# Side-chain swaps in an antibody Fv against a Robinsoniella HPr domain-containing protein

Target, an HPr domain-containing protein from Robinsoniella: MKRFTCTFSSVEDILAFVDRAEKCDYNIDVKYDHVLVDGKSIMGLVSLGIEKTVEIICYSDLAVAETLVPGAIAA

Starting Fv, numbered sequentially along each chain: VH: QVQLQESGPGLVKPSETLSLTCTVSGFSGNNLFISWIRQPPGKGLEWIGYIISAGLAKFHSPLKSRVTISVDTSKNQFSLKLSSVTAADTAVYYCAKVSEEYDPEVGSYRIFDYWGQGTLVTVSS VL: DIQMTQSPSSLSASVGDRVTITCRASENVRKLLAWYQQKQGKAPKLLLYAVNRLEDGVPSRFSGSGSGTDYTLTISSLQPEDFATYFCQHARPSPFTFGQGTKLEIK

Computed backbone of the complex, before any changes:
Amino acid sequence: MKRFTCTFSSVEDILAFVDRAEKCDYNIDVKYDHVLVDGKSIMGLVSLGIEKTVEIICYSDLAVAETLVPGAIAA
Amino acid sequence: QVQLQESGPGLVKPSETLSLTCTVSGFSGNNLFISWIRQPPGKGLEWIGYIISAGLAKFHSPLKSRVTISVDTSKNQFSLKLSSVTAADTAVYYCAKVSEEYDPEVGSYRIFDYWGQGTLVTVSS
Amino acid sequence: DIQMTQSPSSLSASVGDRVTITCRASENVRKLLAWYQQKQGKAPKLLLYAVNRLEDGVPSRFSGSGSGTDYTLTISSLQPEDFATYFCQHARPSPFTFGQGTKLEIK
Repeated sequence: MKRFTCTFSSVEDILAFVDRAEKCDYNIDVKYDHVLVDGKSIMGLVSLGIEKTVEIICYSDLAVAETLVPGAIAA
Repeated sequence: QVQLQESGPGLVKPSETLSLTCTVSGFSGNNLFISWIRQPPGKGLEWIGYIISAGLAKFHSPLKSRVTISVDTSKNQFSLKLSSVTAADTAVYYCAKVSEEYDPEVGSYRIFDYWGQGTLVTVSS
Repeated sequence: DIQMTQSPSSLSASVGDRVTITCRASENVRKLLAWYQQKQGKAPKLLLYAVNRLEDGVPSRFSGSGSGTDYTLTISSLQPEDFATYFCQHARPSPFTFGQGTKLEIK
């Protein structure tokens, strides 16, 4: 399991994230506050919103943060 | 019950812009996810693009330079514009609702659960 | 883009026949595959998704199978209302692509 944080600055950032997440073999959750959404769900991440620092949870020890968010800082 | 209806001119001259509207009824939320799909006569289905209610669209790369998809959320109306049309753009045009489904092993994915009747657009001088 | 190739392109069959239609993806689609039925002059209708899950109102004579790149649609006992064109679709990622279609005609 790998975890890191990021901020989606726009809906364009969400769509780009989903495009990358869809290609990952492992499941991905995105957490904000008490809420978990599927990282491969366009509508789920749009409903979560932008300009919030979220935690990306990758259910693989082989996950690399740059695969999903270029320039990401691993948590 | 969700219903989709395409409308627009059935005949468009070459080099002009094809313009269609999809009106969605039977949906009371504000989170619609709509695709445009076309079918040349006697041929298969080609995905053109989608739009989400936030107004952000994604397009199939070969058409990207000619396609605009937009939404009027107050009317649940979605528009397709295709510029610089040729005879190759003659097709039945559909709008379809995108359903985001979930699989426990692989996560979320997308299918087209409701389709409009389709409207034939002929590109001819 | 993922290419979806259907075979056969068309076939003729009689009422009561078992029919199998194949869909091959250019890369692994991880069972995220849907099937649509299109009767002449009508819009496509969703039949199956996630390989073998039937949409509401679809008769149990329709079934799906497959994994990886190779998928099949089977109609166990063909009925008169089943003469149509059938399309497969990969359900992730975008861009979404369809097979070229399989036209099922009465013999």

All structures and effects on binding described here come from computation, not experiment.

## Round 1: heavy-chain Asn31→Ala and Lys58→Glu

Asn31 initially rests against target Met43, and Lys58 forms a salt bridge with target Asp19. With both swapped, the Fv is predicted to bind less readily, so the starting design remains the current lead. The pose shifts, Ala31 meets target Val46, and Glu58 has no stable partner. Placing an acid near Asp19 is a plausible cause, though neither swap is isolated.

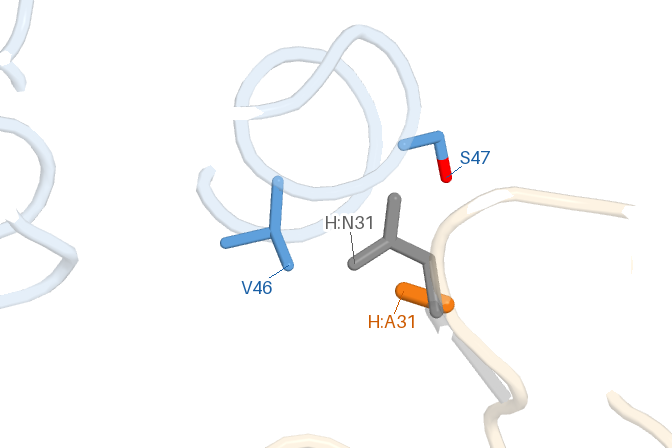
Heavy-chain Asn31→Ala beside target Val46 and Ser47, with the old binder overlaid on the new pose (old side chain gray, new orange, target blue). The close-ups each come from a single predicted structure, whose polar contacts are dashed; a bond that most other predictions lack is treated as absent in the text.

## Round 2: heavy-chain Leu56→Ala and Glu105→Asp

Leu56 lies against target Val11, Glu12 and Leu15, while Glu105 grazes target Asn27. The computed verdict is an improved binder, which becomes the current lead. Ala56 keeps the same partners, and Asp105 makes no lasting contact. Heavy-chain Tyr50 now reaches target Leu15, and heavy-chain Ile52 reaches target Met43, suggesting that a smaller residue 56 lets its neighbors settle closer.

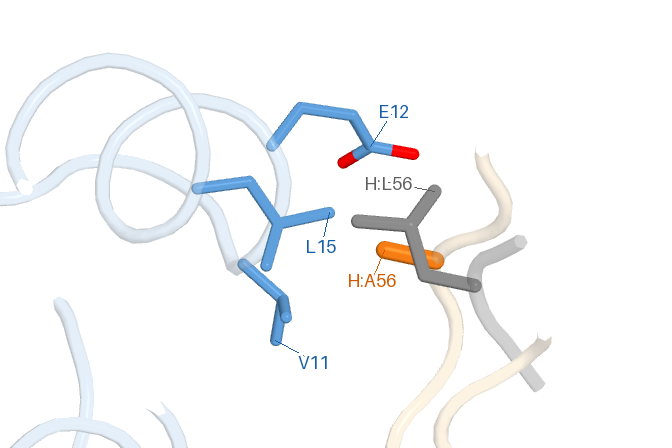
Heavy-chain Leu56→Ala beside target Val11, Glu12 and Leu15.

## Round 3: heavy-chain Gly55→Tyr and light-chain Arg92→Lys

Gly55 only brushes target Glu12, and Arg92 lightly touches target Glu22 and Lys23. Predicted engagement falls sharply relative to the current lead, and both swaps are dropped. Tyr55 contacts target Val11 and Val46. Lys92 hydrogen-bonds to the target Glu22 backbone but sits near the like charge of target Lys40. That repulsion, or the loss of glycine's flexibility, may outweigh the added contacts.

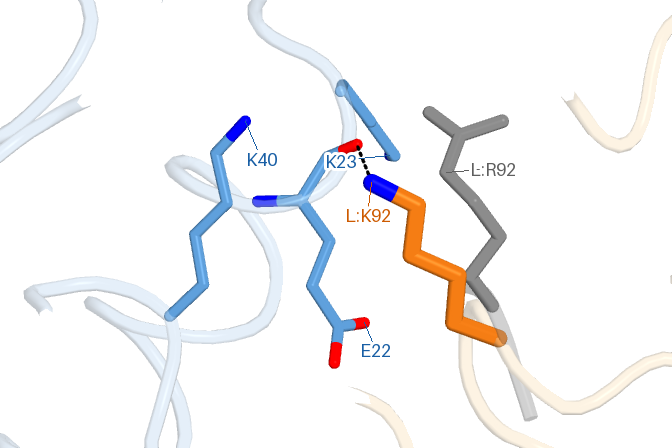
Light-chain Arg92→Lys beside target Glu22, Lys23 and Lys40.

## Round 4: heavy-chain Glu100→Ile

Glu100 nestles against target Ser41, Ile42 and Met43, hydrogen-bonding to Ser41 and to the backbone of the other two. For predicted binding, the swap is very harmful and is rejected. The variant cannot be placed on the target with confidence. A carboxylate suits the exposed backbone NH groups at the start of a helix, and isoleucine cannot accept their hydrogen bonds, so Glu100 probably serves as an anchor.

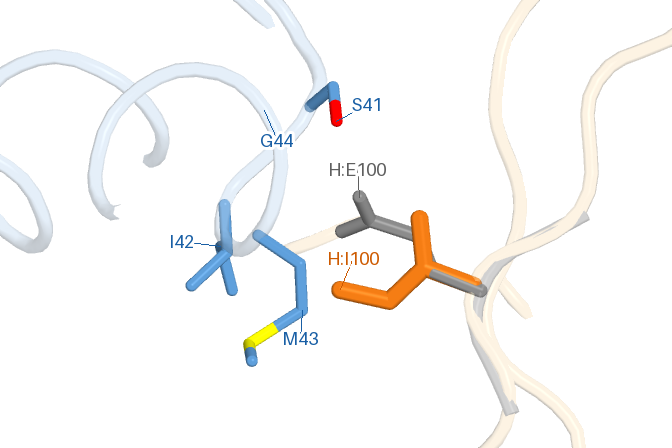
Heavy-chain Glu100→Ile, overlaid on the earlier design's pose, beside target Ser41, Ile42, Met43 and Gly44.

## Round 5: heavy-chain Asn31→Ser, Phe33→Trp, Tyr102→Arg and Gly107→Val

Asn31 contacts target Met43, Phe33 covers target Ile42 and Met43, and Tyr102 and Gly107 skim target Asp38. The modelled result is a loss against the current lead, which stands. Trp33 keeps its partners and Arg102 forms a salt bridge with Asp38, but Ser31 hardly reaches Met43 and Val107 has no stable contact. Heavy-chain Ser108 loses its side-chain hydrogen bond to Asp38, so the added bulk may disturb its loop.

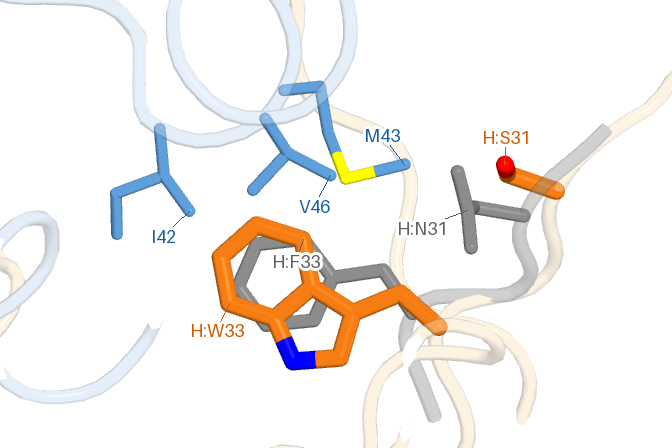
Heavy-chain Phe33→Trp and Asn31→Ser beside target Ile42, Met43 and Val46.

## Round 6: heavy-chain Tyr50→Ser and Glu100→Lys

Tyr50 leans on target Leu15, and Glu100 holds target Ser41 through Met43. These swaps appear in the model to impair binding severely and are discarded. No reliable pose emerges. Lysine cannot accept the backbone hydrogen bonds, consistent with round 4, and losing the ring against Leu15 may compound the damage.

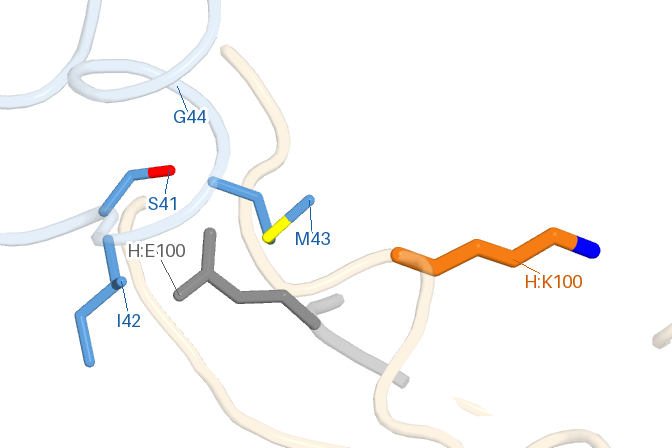
Heavy-chain Glu100→Lys with target Ser41, Ile42, Met43 and Gly44.

## Round 7: heavy-chain Gly55→Leu and light-chain Arg30→Asp

Gly55 sits at the edge of target Glu12, and Arg30 hydrogen-bonds to the target Glu22 backbone. The variant is expected to bind less readily and is set aside. Leu55 touches target Val11, but heavy-chain Ala56 leaves Glu12 and Asp30 finds no partner. Bulk at 55 could be responsible, as could an acid facing an acidic part of the target.

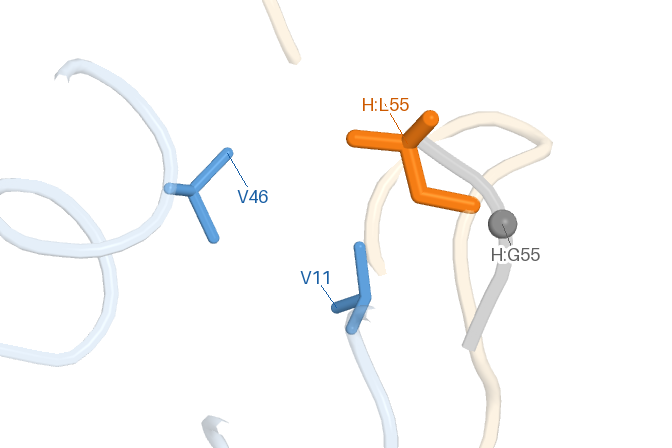
Heavy-chain Gly55→Leu beside target Val11 and Val46.

## Round 8: light-chain Phe96→Tyr

Phe96 has no persistent contact with the target. The predicted verdict on tyrosine is a better binder, and it joins the current lead. Tyr96 just reaches target Glu22, while heavy-chain Ile52, Lys58 and Tyr102 gain contact with target Leu15, Asp19 and Asp38, respectively. The added hydroxyl plausibly suits the Glu22 carboxylate, although so light a touch does not fully explain the gain.

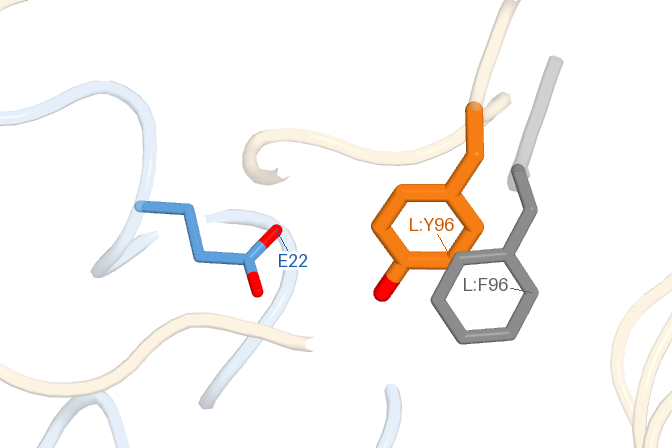
Light-chain Phe96→Tyr beside target Glu22.

## Round 9: heavy-chain Phe33→Ile, Asp105→Glu and Arg110→Lys, and light-chain Pro93→Ser

Phe33 covers target Ile42 and Met43, and the Asp105 backbone hydrogen-bonds to target Asn27. Arg110 forms a salt bridge with target Glu22, bonds to the target Lys40 backbone and touches Ile42, while Pro93 rests on Glu22. Computed engagement improves, and all four swaps enter the current lead, restoring the original Glu105.

Ile33 retains the hydrophobic contacts, Lys110 keeps only the salt bridge, Ser93 meets target Lys23, and Glu105 grazes Asn27. Heavy-chain Ala54 gains target Val11, and the heavy-chain Pro104 backbone bonds to Asn27. The loops may fit better overall, but no single swap can be credited.

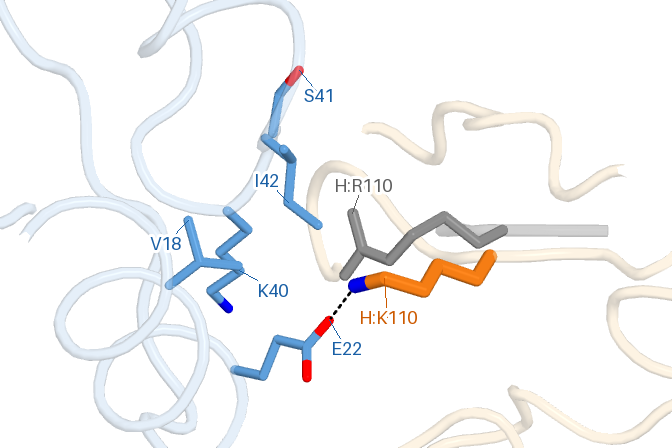
Heavy-chain Arg110→Lys beside target Val18, Glu22, Lys40, Ser41 and Ile42.

## Round 10: heavy-chain Glu105→Arg, Ser108→Met and Ile111→Val, and light-chain Tyr96→Phe

Ser108 hydrogen-bonds to target Asp38 and lies against target Lys40 and Ser41. Tyr96 now hydrogen-bonds to target Glu22, Glu105 skims target Asn27, and Ile111 has no regular partner. For predicted binding, the combination is harmful and is not kept. Met108 preserves the packing without the hydrogen bonds, Phe96 scarcely reaches Glu22, and Arg105 and Val111 make no stable contact. Removing both hydroxyls is a likely cause, and backbone bonds from heavy-chain Pro104 and Val106 also disappear.

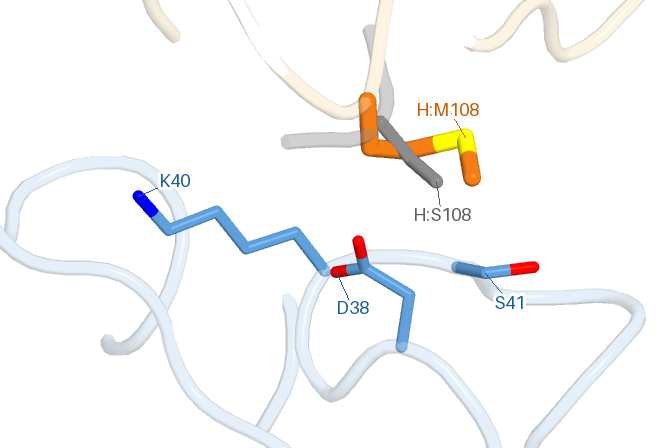
Heavy-chain Ser108→Met beside target Asp38, Lys40 and Ser41.

## Round 11: heavy-chain Ile33→Glu and light-chain Ser94→Asp

Ile33 sits on target Ile42 and Met43, and Ser94 hydrogen-bonds to target Asp19. The computed result is a large loss, leaving the current lead unchanged. Glu33 largely withdraws from the hydrophobic pair, Asp94 lies near target Asp19 and Glu22, and heavy-chain Lys110 loses its salt bridge to Glu22. Both acids seem misplaced, one facing nonpolar side chains and the other facing like charges.

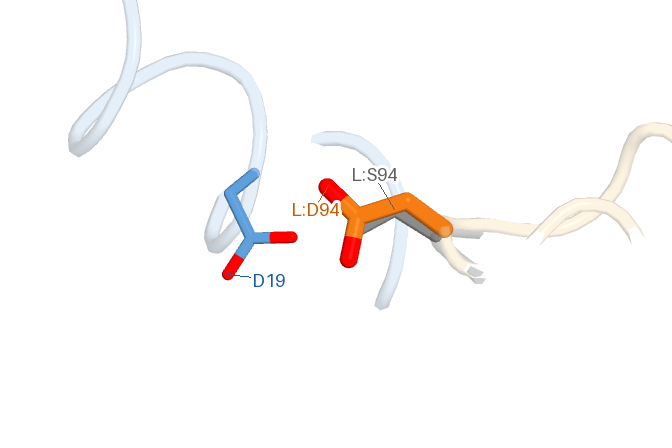
Light-chain Ser94→Asp beside target Asp19.

## Round 12: heavy-chain Glu100→Lys and Gly107→Arg

Glu100 hydrogen-bonds to target Ser41 and the backbone of target Ile42 and Met43, while Gly107 brushes target Asn27 and Asp38. The pair is modelled to impair binding and is dropped. Lys100 merely rests on Met43, and Arg107 forms salt bridges with target Asp29 and Asp38. These may help a pose survive here, unlike in round 6, but apparently cannot replace the Glu100 hydrogen bonds.

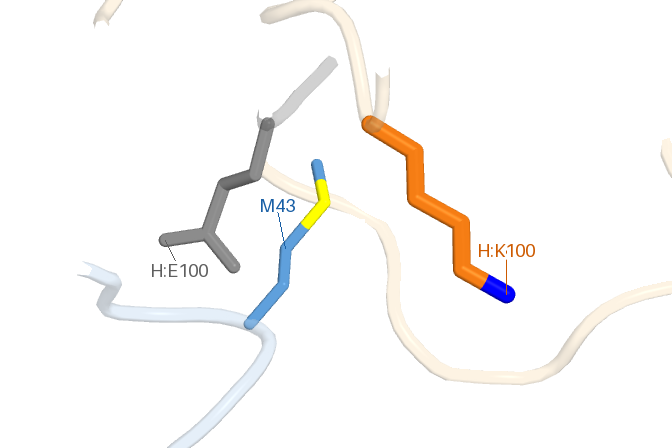
Heavy-chain Glu100→Lys beside target Met43, with the old binder overlaid on the new pose.

## Round 13: heavy-chain Asn31→Asp

Asn31 lies against target Met43. With aspartate, the Fv is predicted to bind about as before, and the current lead keeps asparagine. Asp31 only grazes Met43, which suggests that this contact contributes little.

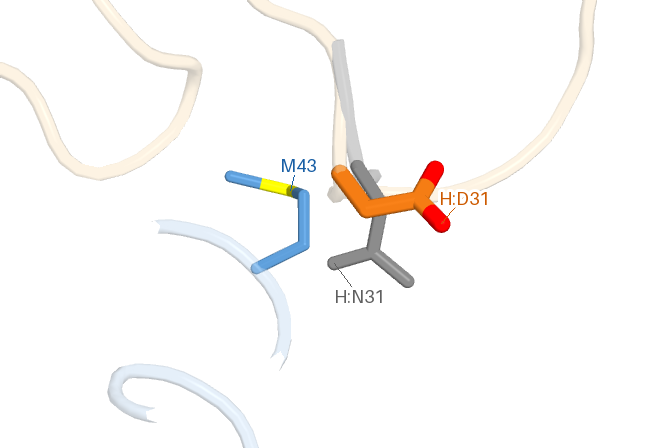
Heavy-chain Asn31→Asp beside target Met43.

## Round 14: light-chain Arg92→Trp

Arg92 now hydrogen-bonds to the backbone of target Glu22 and Lys23 and forms a salt bridge with target Asp25. The computed verdict is an impaired binder, so arginine stays. Trp92 spreads across target Glu22 through Asp25 without those polar bonds, and light-chain Arg30 loses its packing and backbone hydrogen bond at Asp25. Broad aromatic contact seems a poor substitute for arginine's charge and hydrogen bonds.

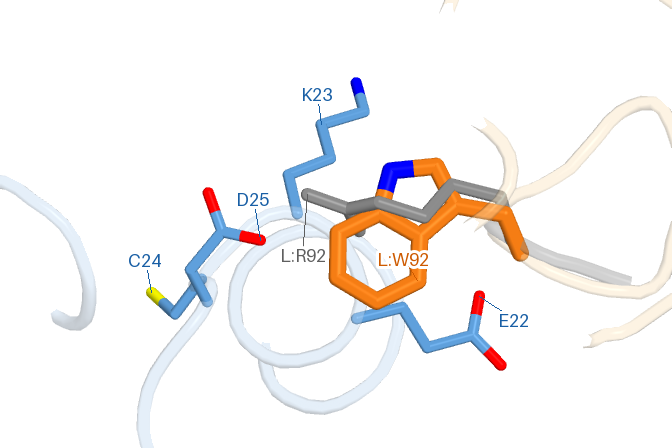
Light-chain Arg92→Trp beside target Glu22, Lys23, Cys24 and Asp25.

## Round 15: light-chain Ser93→Lys

Ser93 touches target Lys23. Predicted engagement with lysine is comparable to that of the current lead, which retains serine. Lys93 keeps the same contact, perhaps because its flexible side chain can turn its charge toward solvent.

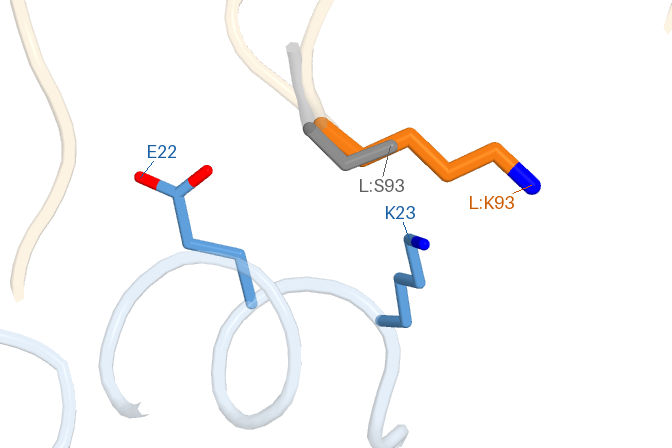
Light-chain Ser93→Lys beside target Glu22 and Lys23.

## The resulting design and the target's preferences

The best design is that of round 9, which has a confidently modelled interface and is predicted to bind far better than the starting Fv. It carries heavy-chain Phe33→Ile, Leu56→Ala and Arg110→Lys, with light-chain Pro93→Ser and Phe96→Tyr.

Final sequence: VH: QVQLQESGPGLVKPSETLSLTCTVSGFSGNNLIISWIRQPPGKGLEWIGYIISAGAAKFHSPLKSRVTISVDTSKNQFSLKLSSVTAADTAVYYCAKVSEEYDPEVGSYKIFDYWGQGTLVTVSS VL: DIQMTQSPSSLSASVGDRVTITCRASENVRKLLAWYQQKQGKAPKLLLYAVNRLEDGVPSRFSGSGSGTDYTLTISSLQPEDFATYFCQHARSSPYTFGQGTKLEIK

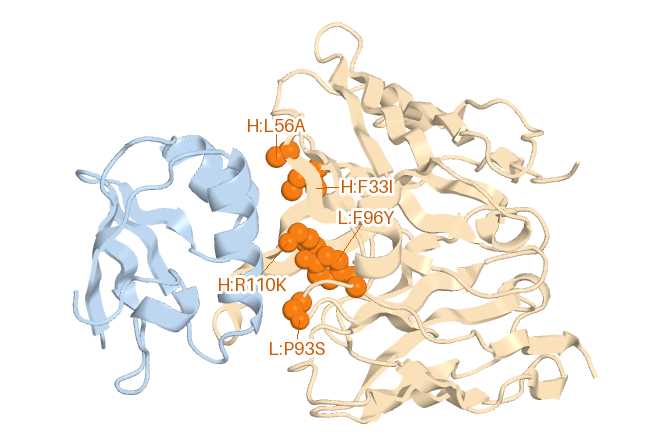
The whole final complex, with the target pale blue, the binder pale orange and side chains that differ from the start as orange spheres.

The predictions most clearly favor heavy-chain Glu100 as a hydrogen-bond acceptor for target Ser41 and the Ile42 and Met43 backbone. Nearby, they favor a hydrophobic side chain at heavy-chain 33 over target Ile42 and Met43, and the small, polar heavy-chain Ser108 at target Asp38. Against target Val11, Glu12 and Leu15, the preferred arrangement is compact, with heavy-chain Gly55 and Ala56 alongside Tyr50.

The target's acidic residues are best met in these models by positive charges and hydroxyls: heavy-chain Lys58 and light-chain Ser94 at Asp19, heavy-chain Lys110 and light-chain Tyr96 at Glu22, and light-chain Arg30 and Arg92 at Asp25. Single swaps support Glu100, Tyr96 and Arg92, whereas the other preferences are inferred from contacts and combined swaps. Heavy-chain 31 tolerates aspartate, and light-chain 93 tolerates lysine.

The predictions argue against replacing heavy-chain Glu100 or light-chain Arg92 and, less directly, against bulk at heavy-chain 55 or 107 and acids facing the target's hydrophobic patch or carboxylates. Extra packing that comes at the cost of existing hydrogen bonds is generally disfavored.